# A helical minibinder against a PTS EIIA type-2 domain

The starting design is a 77-residue minibinder that lays its second and third helices against a PTS EIIA type-2 domain-containing protein from Lentilactobacillus.

Target sequence, possibly one domain of the protein: MKLMNEDSVIFAEKQYTKRELFESVCNQLAKSRVLSDASEVVKQLLEREEISDTRIDDLIAMPHCESSAVIFPKIILVNCRKFPIFWDHDVMVTGIVFLFIPTSDSDEIKEIPHFVKKLADPNVTKELFESNNRTQFIADVHLFERR

Starting binder sequence: MYEEIVEEIYERLEEAGETVDDEFFLETILWALDERLELVRSMRARGASEEEIEEVKRRVSEKIREAFRNAKQSSNQ

A model of the two together, with the target as the first chain:
Amino acid sequence: MKLMNEDSVIFAEKQYTKRELFESVCNQLAKSRVLSDASEVVKQLLEREEISDTRIDDLIAMPHCESSAVIFPKIILVNCRKFPIFWDHDVMVTGIVFLFIPTSDSDEIKEIPHFVKKLADPNVTKELFESNNRTQFIADVHLFERR
Amino acid sequence: MYEEIVEEIYERLEEAGETVDDEFFLETILWALDERLELVRSMRARGASEEEIEEVKRRVSEKIREAFRNAKQSSNQ
Repeated sequence: MKLMNEDSVIFAEKQYTKRELFESVCNQLAKSRVLSDASEVVKQLLEREEISDTRIDDLIAMPHCESSAVIFPKIILVNCRKFPIFWDHDVMVTGIVFLFIPTSDSDEIKEIPHFVKKLADPNVTKELFESNNRTQFIADVHLFERR
Repeated sequence: MYEEIVEEIYERLEEAGETVDDEFFLETILWALDERLELVRSMRARGASEEEIEEVKRRVSEKIREAFRNAKQSSNQ
């Protein structure tokens, strides 16, 4: 998994709705050929969130999609501390971990579980999602991924 | 009917919270989120009240958070 790629790490510089964020992320991944159909993946993500949210902690959501429209496994990290995002009715999130999982098997998929398990450490998630600027956030992600 | 499904989700999440196997942990968390979704869809299709649906969602959601807490305690030292 290439978390060192600048495209995998987003520091939100404006207010997004949940839909706007999903569209922005999936459109970018389609341009890079990680997704074969951005609008289908957005639809799947939104339909999932409409029934049940994907929050894994009070302020952190983990939207995910396992789909044939995913060509390569991908993790996208979003720090939205400056512009928290409404995730459900009256709930805001400041950190988002996208998981894009292909239906075909590959060794790269195994890096996703390792990353998620490390997120269980609250000191790690605090450091990542309380970062105040993009450069610092990218640096923190590189240090986190190294281990 | 749906209580049996809730109990299966609980058992799998407890197991995931106690494992050091990263793949099993993630697979179980994602599976539990999917099962919660399918359970809600099934309950709604059978005419369950929104109150019943929200209670089931809350129960499963709290268990998922508990699984993360347990994994954190077992893997981070």

All structures and binding outcomes described here are computed predictions, not measurements.

Early in the binder's second helix, Asp22, Glu23, Phe25 and Leu26 rest on the target helix that carries Pro113 and Lys117. Farther along, binder Leu30 meets target His64, binder Asp34 forms a salt bridge with target Arg48, and binder Leu37 and Arg41 lie against target Ile51. From the third helix, binder Arg65 pairs with target Asp58, while binder Phe68 sits among target Ile56, Val116 and Ala120.

Each trial makes one or more substitutions in the best binder so far, called the reference, and is judged against it.

## The middle of the interface

Trial 1 combines Phe25→Leu, Leu30→Val and Lys72→Ile, and is predicted to be a setback. In the reference, binder Phe25 lies against target Lys117 and binder Leu30 against target His64, while binder Lys72 has no steady partner. The variant cannot be placed reliably on the target. Shrinking two contacting side chains may loosen the fit, but the three effects cannot be separated. The starting design remains the reference.

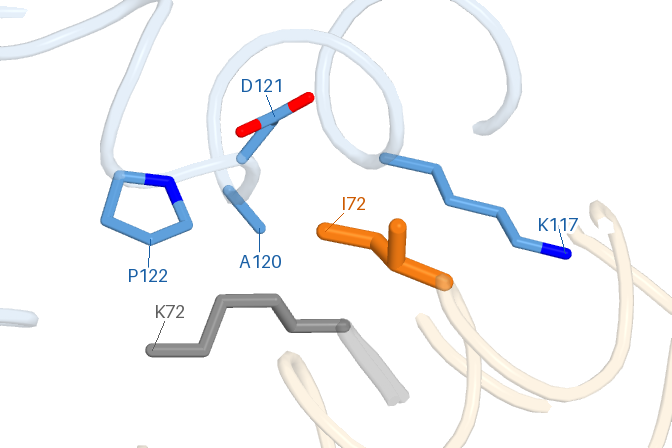
Binder Lys72→Ile near target Lys117, Ala120, Asp121 and Pro122, with the old side chain gray, the new one orange and the target's residues blue. Dashes in these pictures mark polar contacts in a single prediction; the text follows the consensus of the predictions, so the two can differ.

With Leu33→Ala in place in trial 2, the binder is predicted to bind less well. Binder Leu33, in the second helix, only grazes target Arg48, Asp53 and His64, yet the alanine variant has no dependable binding position. Such light contacts do not readily explain the loss, though leucine may fill space or support neighbouring side chains. Leucine stays.

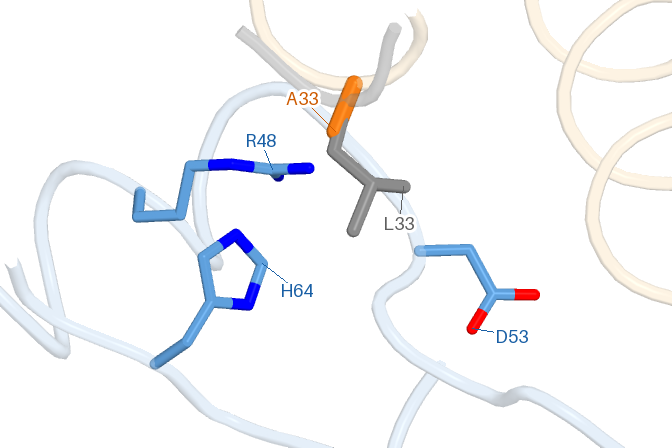
Binder Leu33→Ala beside target Arg48, Asp53 and His64.

In trial 3, Arg65→Ile is expected to lower affinity. Binder Arg65 has mixed surroundings, attracted to target Asp58 but close to the like charge of target Arg55. Isoleucine removes both interactions, and the complex becomes uncertain. Perhaps this short, branched side chain gives up the salt bridge without covering enough of the target loop to compensate. The reference is unchanged.

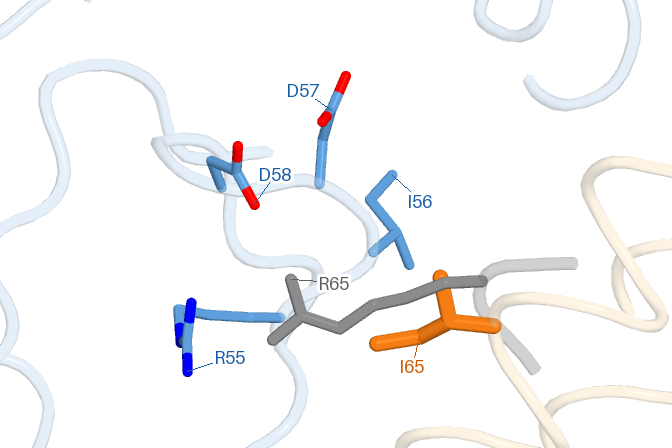
Binder Arg65→Ile, laid onto the earlier design's pose, with target Arg55, Ile56, Asp57 and Asp58.

## The start of the second helix and its surroundings

Trial 4, Asp22→Pro, is a predicted improvement. Binder Asp22 lies against target Pro113, His114 and Lys117, with a hydrogen bond to the histidine and a salt bridge to the lysine. Proline touches the same residues without either polar interaction. Elsewhere, binder Arg65 gains contact with target Ile56, and binder Ala71 loses contact with target Lys117.

Proline is often well tolerated in the first turn of a helix, where its missing amide hydrogen is not needed. Here it may steady the backbone while presenting a nonpolar surface that is cheaper to bury than a carboxylate. The Pro22 design becomes the reference.

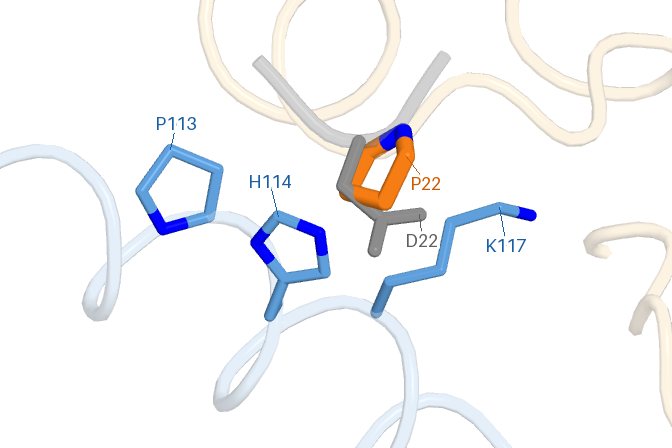
Binder Asp22→Pro against target Pro113, His114 and Lys117.

With Glu23→Gly in trial 5, modelled binding is weaker. Binder Glu23 rests on target Pro113 in the reference, whereas the variant finds no well-defined seat. Glycine has no side chain to make that contact and also favours a flexible backbone, so it may cost both packing and helix stability. Glutamate is kept.

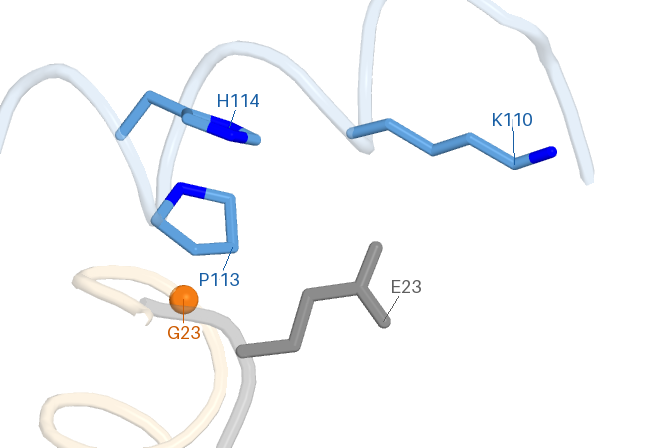
Binder Glu23→Gly, laid onto the earlier design's pose, near target Lys110, Pro113 and His114.

Leu30→Ala, in trial 6, is expected to lower affinity sharply. Binder Leu30 reaches from the middle of the second helix to His64 on a target strand, and with alanine no convincing complex emerges. The likely reason is that a methyl group cannot span this distance. The shorter valine in trial 1 fits that reading, although it came with other substitutions. The reference retains Leu30.

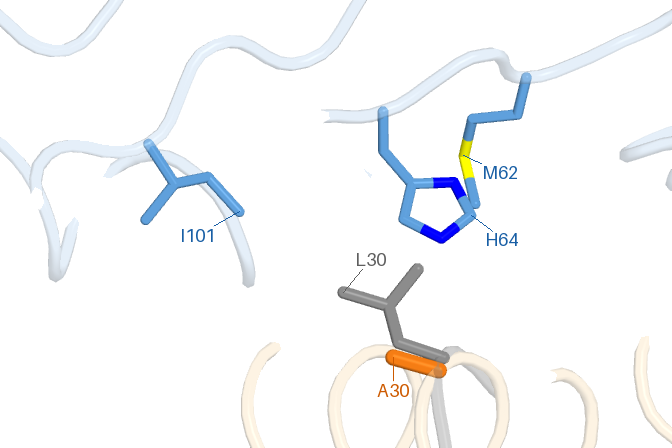
Binder Leu30→Ala, laid onto the earlier design's pose, with target Met62, His64 and Ile101.

Trial 7 brings together Pro22→His, Arg65→Tyr and Gln73→Trp, and the prediction is a setback. In the reference, binder Pro22 sits on the target helix, binder Arg65 touches target Ile56 and Asp57 and pairs with target Asp58, and binder Gln73 hydrogen bonds to the backbone of target Lys117. All three sites receive aromatic rings at once, and the variant's placement is too uncertain to show which is responsible. None of these substitutions is carried forward.

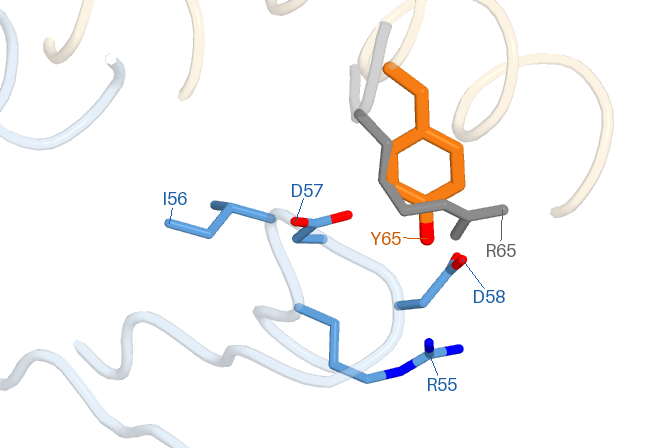
Binder Arg65→Tyr, laid onto the earlier design's pose, beside target Arg55, Ile56, Asp57 and Asp58.

With Thr19→Ile in trial 8, the binder is predicted to hold the target less well. This loop residue hydrogen bonds to target Lys117 through its backbone, and isoleucine preserves the bond. Binder Leu33 even gains packing with target Thr54, and binder Arg65 with target Asp58. The contacts therefore do not explain the decline. Threonine stays.

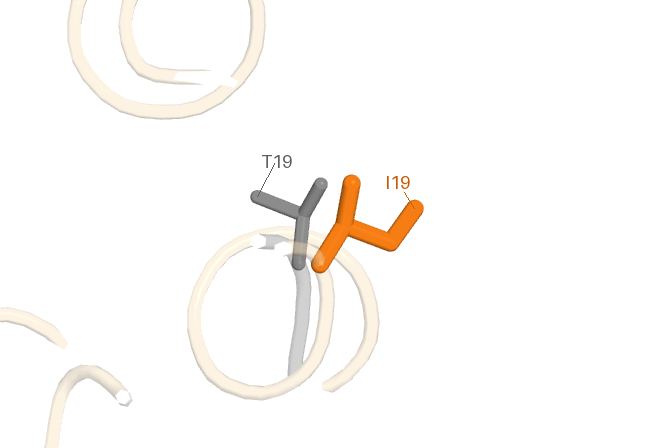
Binder Thr19→Ile, with no target residue close enough to be drawn.

In trial 9, Pro22→Gln, Phe68→Leu and Arg69→Asn together are expected to lower affinity greatly. The set removes the proline adopted in trial 4, takes the aromatic ring away from target Ile56, Val116 and Ala120, and shortens an arginine that only brushes target Asp57, Ala120 and Pro122. No reliable bound arrangement remains. Weakening two packing sites is a plausible cause, but no single substitution can be blamed. The reference stands.

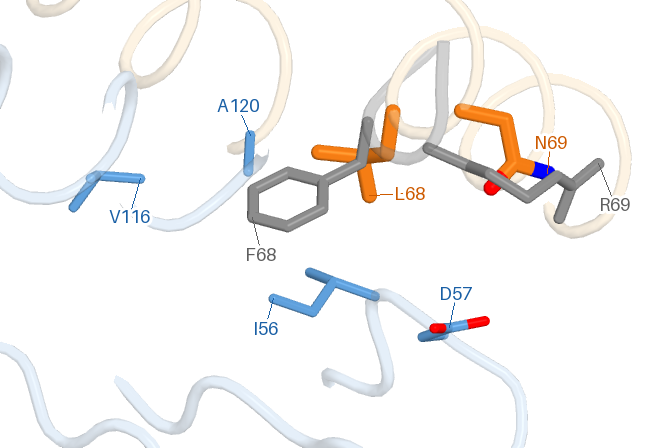
Binder Phe68→Leu and Arg69→Asn, laid onto the earlier design's pose, with target Ile56, Asp57, Val116 and Ala120.

## The patch around target Arg48 and Ile51

Trial 10, Leu37→Ala, is computed to be an improvement. Binder Leu37, in the second helix, touches target Ile51 and Ser52, and in this variant alanine keeps only the serine contact. Its neighbours adjust: binder Leu33 gains target Thr54, and binder Arg36 exchanges a hydrogen bond to target Ser52 for one to the backbone of target Arg55. Binder Arg65 settles against target Asp58, leaving target Ile56 and the like charge of target Arg55.

The smaller side chain may let the binder seat more comfortably along this target loop, so a substitution has to be read together with the shifts around it. Ala37 joins Pro22 in the reference.

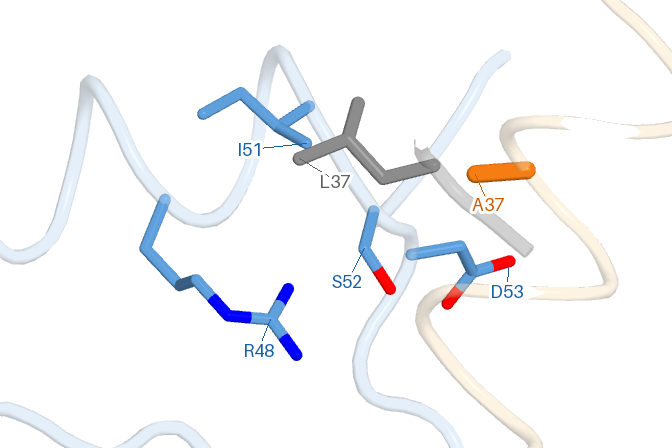
Binder Leu37→Ala near target Arg48, Ile51, Ser52 and Asp53.

With Asp34→Lys in trial 11, predicted binding is far weaker. Binder Asp34 forms a salt bridge with target Arg48, whereas lysine finds no steady partner. Binder Arg36 and Gln73 also lose their hydrogen bonds to the backbones of target Arg55 and Lys117, respectively, and binder Arg65 loses its packing with target Asp58. Reversing the charge probably turns attraction into repulsion and disturbs the wider interface. Aspartate is retained.

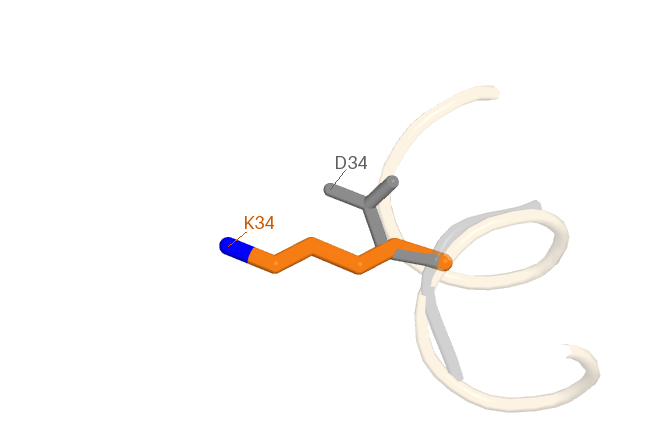
Binder Asp34→Lys, with the old binder laid onto the new pose and no target residue near enough to be drawn.

## The face of the third helix

In trial 12, Arg65→Phe is expected to raise affinity. Binder Arg65 touches target Asp57 and Asp58 and forms a salt bridge with the latter. Phenylalanine gives up the bridge but lies along target Arg55, Ile56, Asp57 and Asp58. Binder Gln73 gains a hydrogen bond to the backbone of target Ala120, while binder Arg36 loses its bond to the backbone of target Arg55.

Even a charged loop offers flat peptide groups and nonpolar carbon, which a broad ring may cover better than the isoleucine of trial 3. The similar tyrosine of trial 7 was not tested alone, and both earlier trials used different references. Phe65 is carried forward.

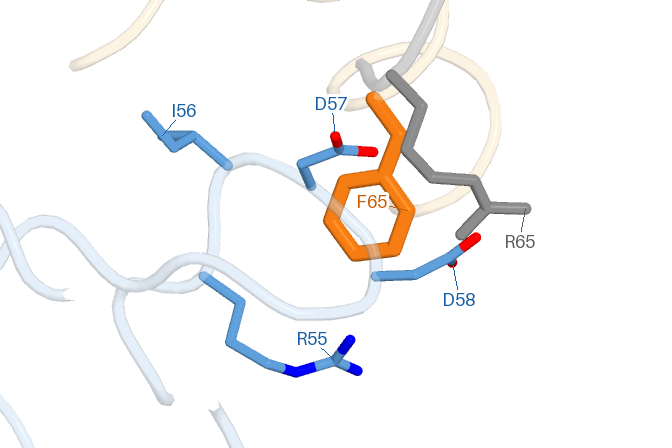
Binder Arg65→Phe along target Arg55, Ile56, Asp57 and Asp58.

Trial 13 combines Arg36→Lys, Phe65→Ala and Phe68→Trp, and is a predicted setback. Binder Lys36 keeps the arginine's hydrogen bond to the backbone of target Asp53 and adds a salt bridge to that residue. Binder Trp68 keeps target Ile56 and Ala120 and adds target Met62, Val116 and Leu119. Binder Ala65, however, touches only target Asp57.

Elsewhere, the backbone of binder Leu33 gains a hydrogen bond to target Arg48 and binder Arg41 meets target Ile51, while binder Leu26 and Arg69 lose target Leu99 and Pro122, respectively. Losing the ring at position 65 may outweigh the gains, or tryptophan may carry a cost of its own. The reference is unchanged.

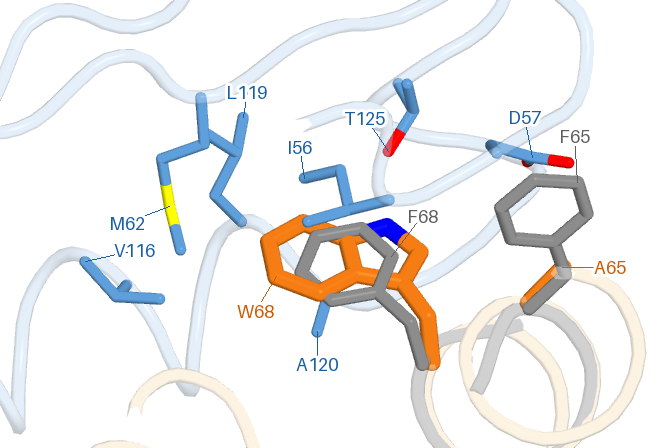
Binder Phe68→Trp and Phe65→Ala among target Ile56, Asp57, Met62, Val116, Leu119, Ala120 and Thr125.

With Phe68→Trp alone in trial 14, the binder is predicted to bind much worse. Binder Phe68 rests on target Ile56 and Ala120, but tryptophan makes no steady contact and the binder adopts a different pose. Since tryptophan does reach this patch in trial 13, one inference is that Ala65 leaves room for the larger ring and Phe65 does not. Phe68 stays.

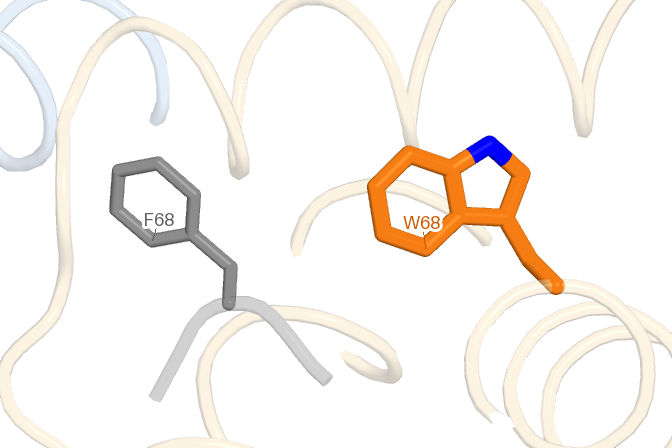
Binder Phe68→Trp, with the old binder laid onto the new pose and no target residue close enough to be drawn.

## The interface rim and the first helix

In trial 15, Glu8→Ile, Arg36→His and Arg41→Leu together are expected to raise affinity. Binder position 8, in the first helix, has no steady target contact before or after. Binder His36 trades the arginine's hydrogen bond to the backbone of target Asp53 for packing and a hydrogen bond with target Ser52. Binder Leu41 lies against target Ile51, where the reference's arginine makes no lasting contact.

Nearby, binder Leu33 gains a backbone hydrogen bond to target Arg48 and packing with target His64, to which binder Asp34 now hydrogen bonds. Binder Leu26 loses target Leu99. Shorter side chains may suit this rim better than two flexible arginines, but the credit cannot be divided. All three substitutions enter the reference.

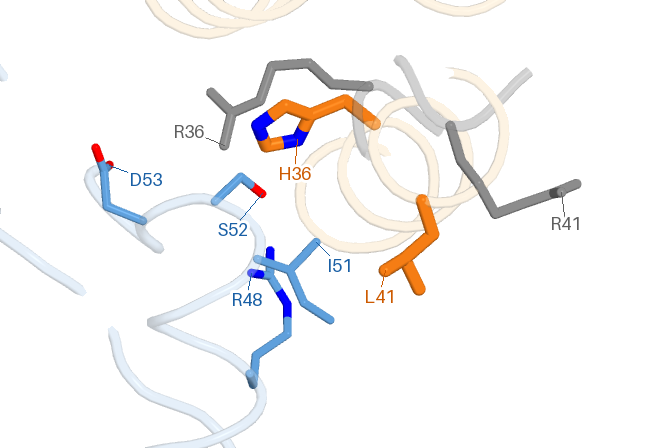
Binder Arg36→His and Arg41→Leu beside target Arg48, Ile51, Ser52 and Asp53.

Trial 16, Glu15→Arg, is predicted to make little difference. Neither side chain at this position in the binder's first helix contacts the target steadily, which probably explains why a charge reversal is tolerated here but not at binder Asp34. The reference keeps Glu15.

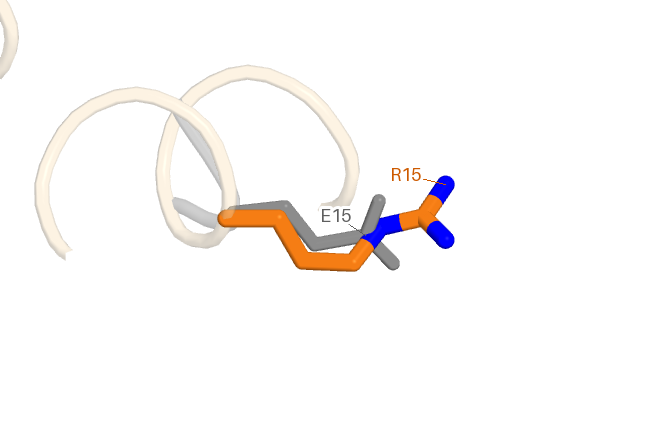
Binder Glu15→Arg, with no target residue near enough to be drawn.

## The interface as a whole

The best design is that of trial 15, carrying Glu8→Ile, Asp22→Pro, Arg36→His, Leu37→Ala, Arg41→Leu and Arg65→Phe. It is predicted to bind far better than the starting design, and its interface is modelled with confidence.

Final binder sequence: MYEEIVEIIYERLEEAGETVDPEFFLETILWALDEHAELVLSMRARGASEEEIEEVKRRVSEKIFEAFRNAKQSSNQ

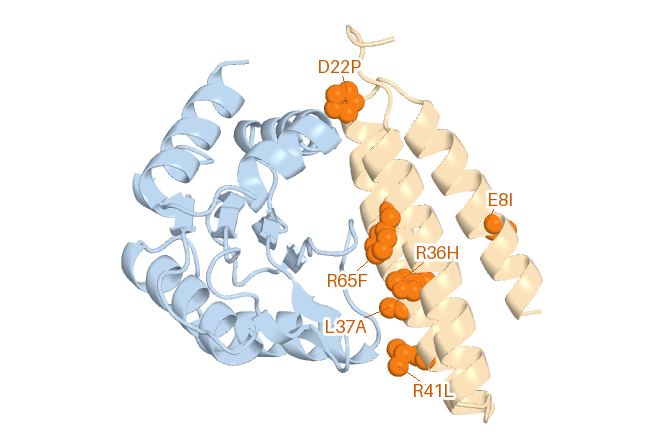
The whole final complex, with the target pale blue, the binder pale orange and the side chains that differ from the start shown as orange spheres.

Along the binder's second helix, the predictions favour proline at position 22 against target Pro113, His114 and Lys117, leucines at 30 and 33 against target His64, and aspartate at 34 opposite target Arg48. Binder Phe25 and Leu26 add nonpolar contact with the target helix, although neither is tested alone. Near target Ile51 and Ser52, a small alanine is preferred at binder position 37, with His36 and Leu41 supported only as part of a group.

On the third helix, the predictions favour phenylalanine at both 65 and 68. The first covers the target loop from Arg55 to Asp58, and the second occupies the nonpolar patch of target Ile56, Val116, Leu119 and Ala120.

The binder substitutions they argue against most strongly are alanine at 30, lysine at 34, and tryptophan at 68 alongside Phe65. They also disfavour glycine at 23, alanine at 33, and isoleucine at 19 or 65. As modelled, this target wants nonpolar side chains sized to each site, with a negative charge kept opposite its Arg48.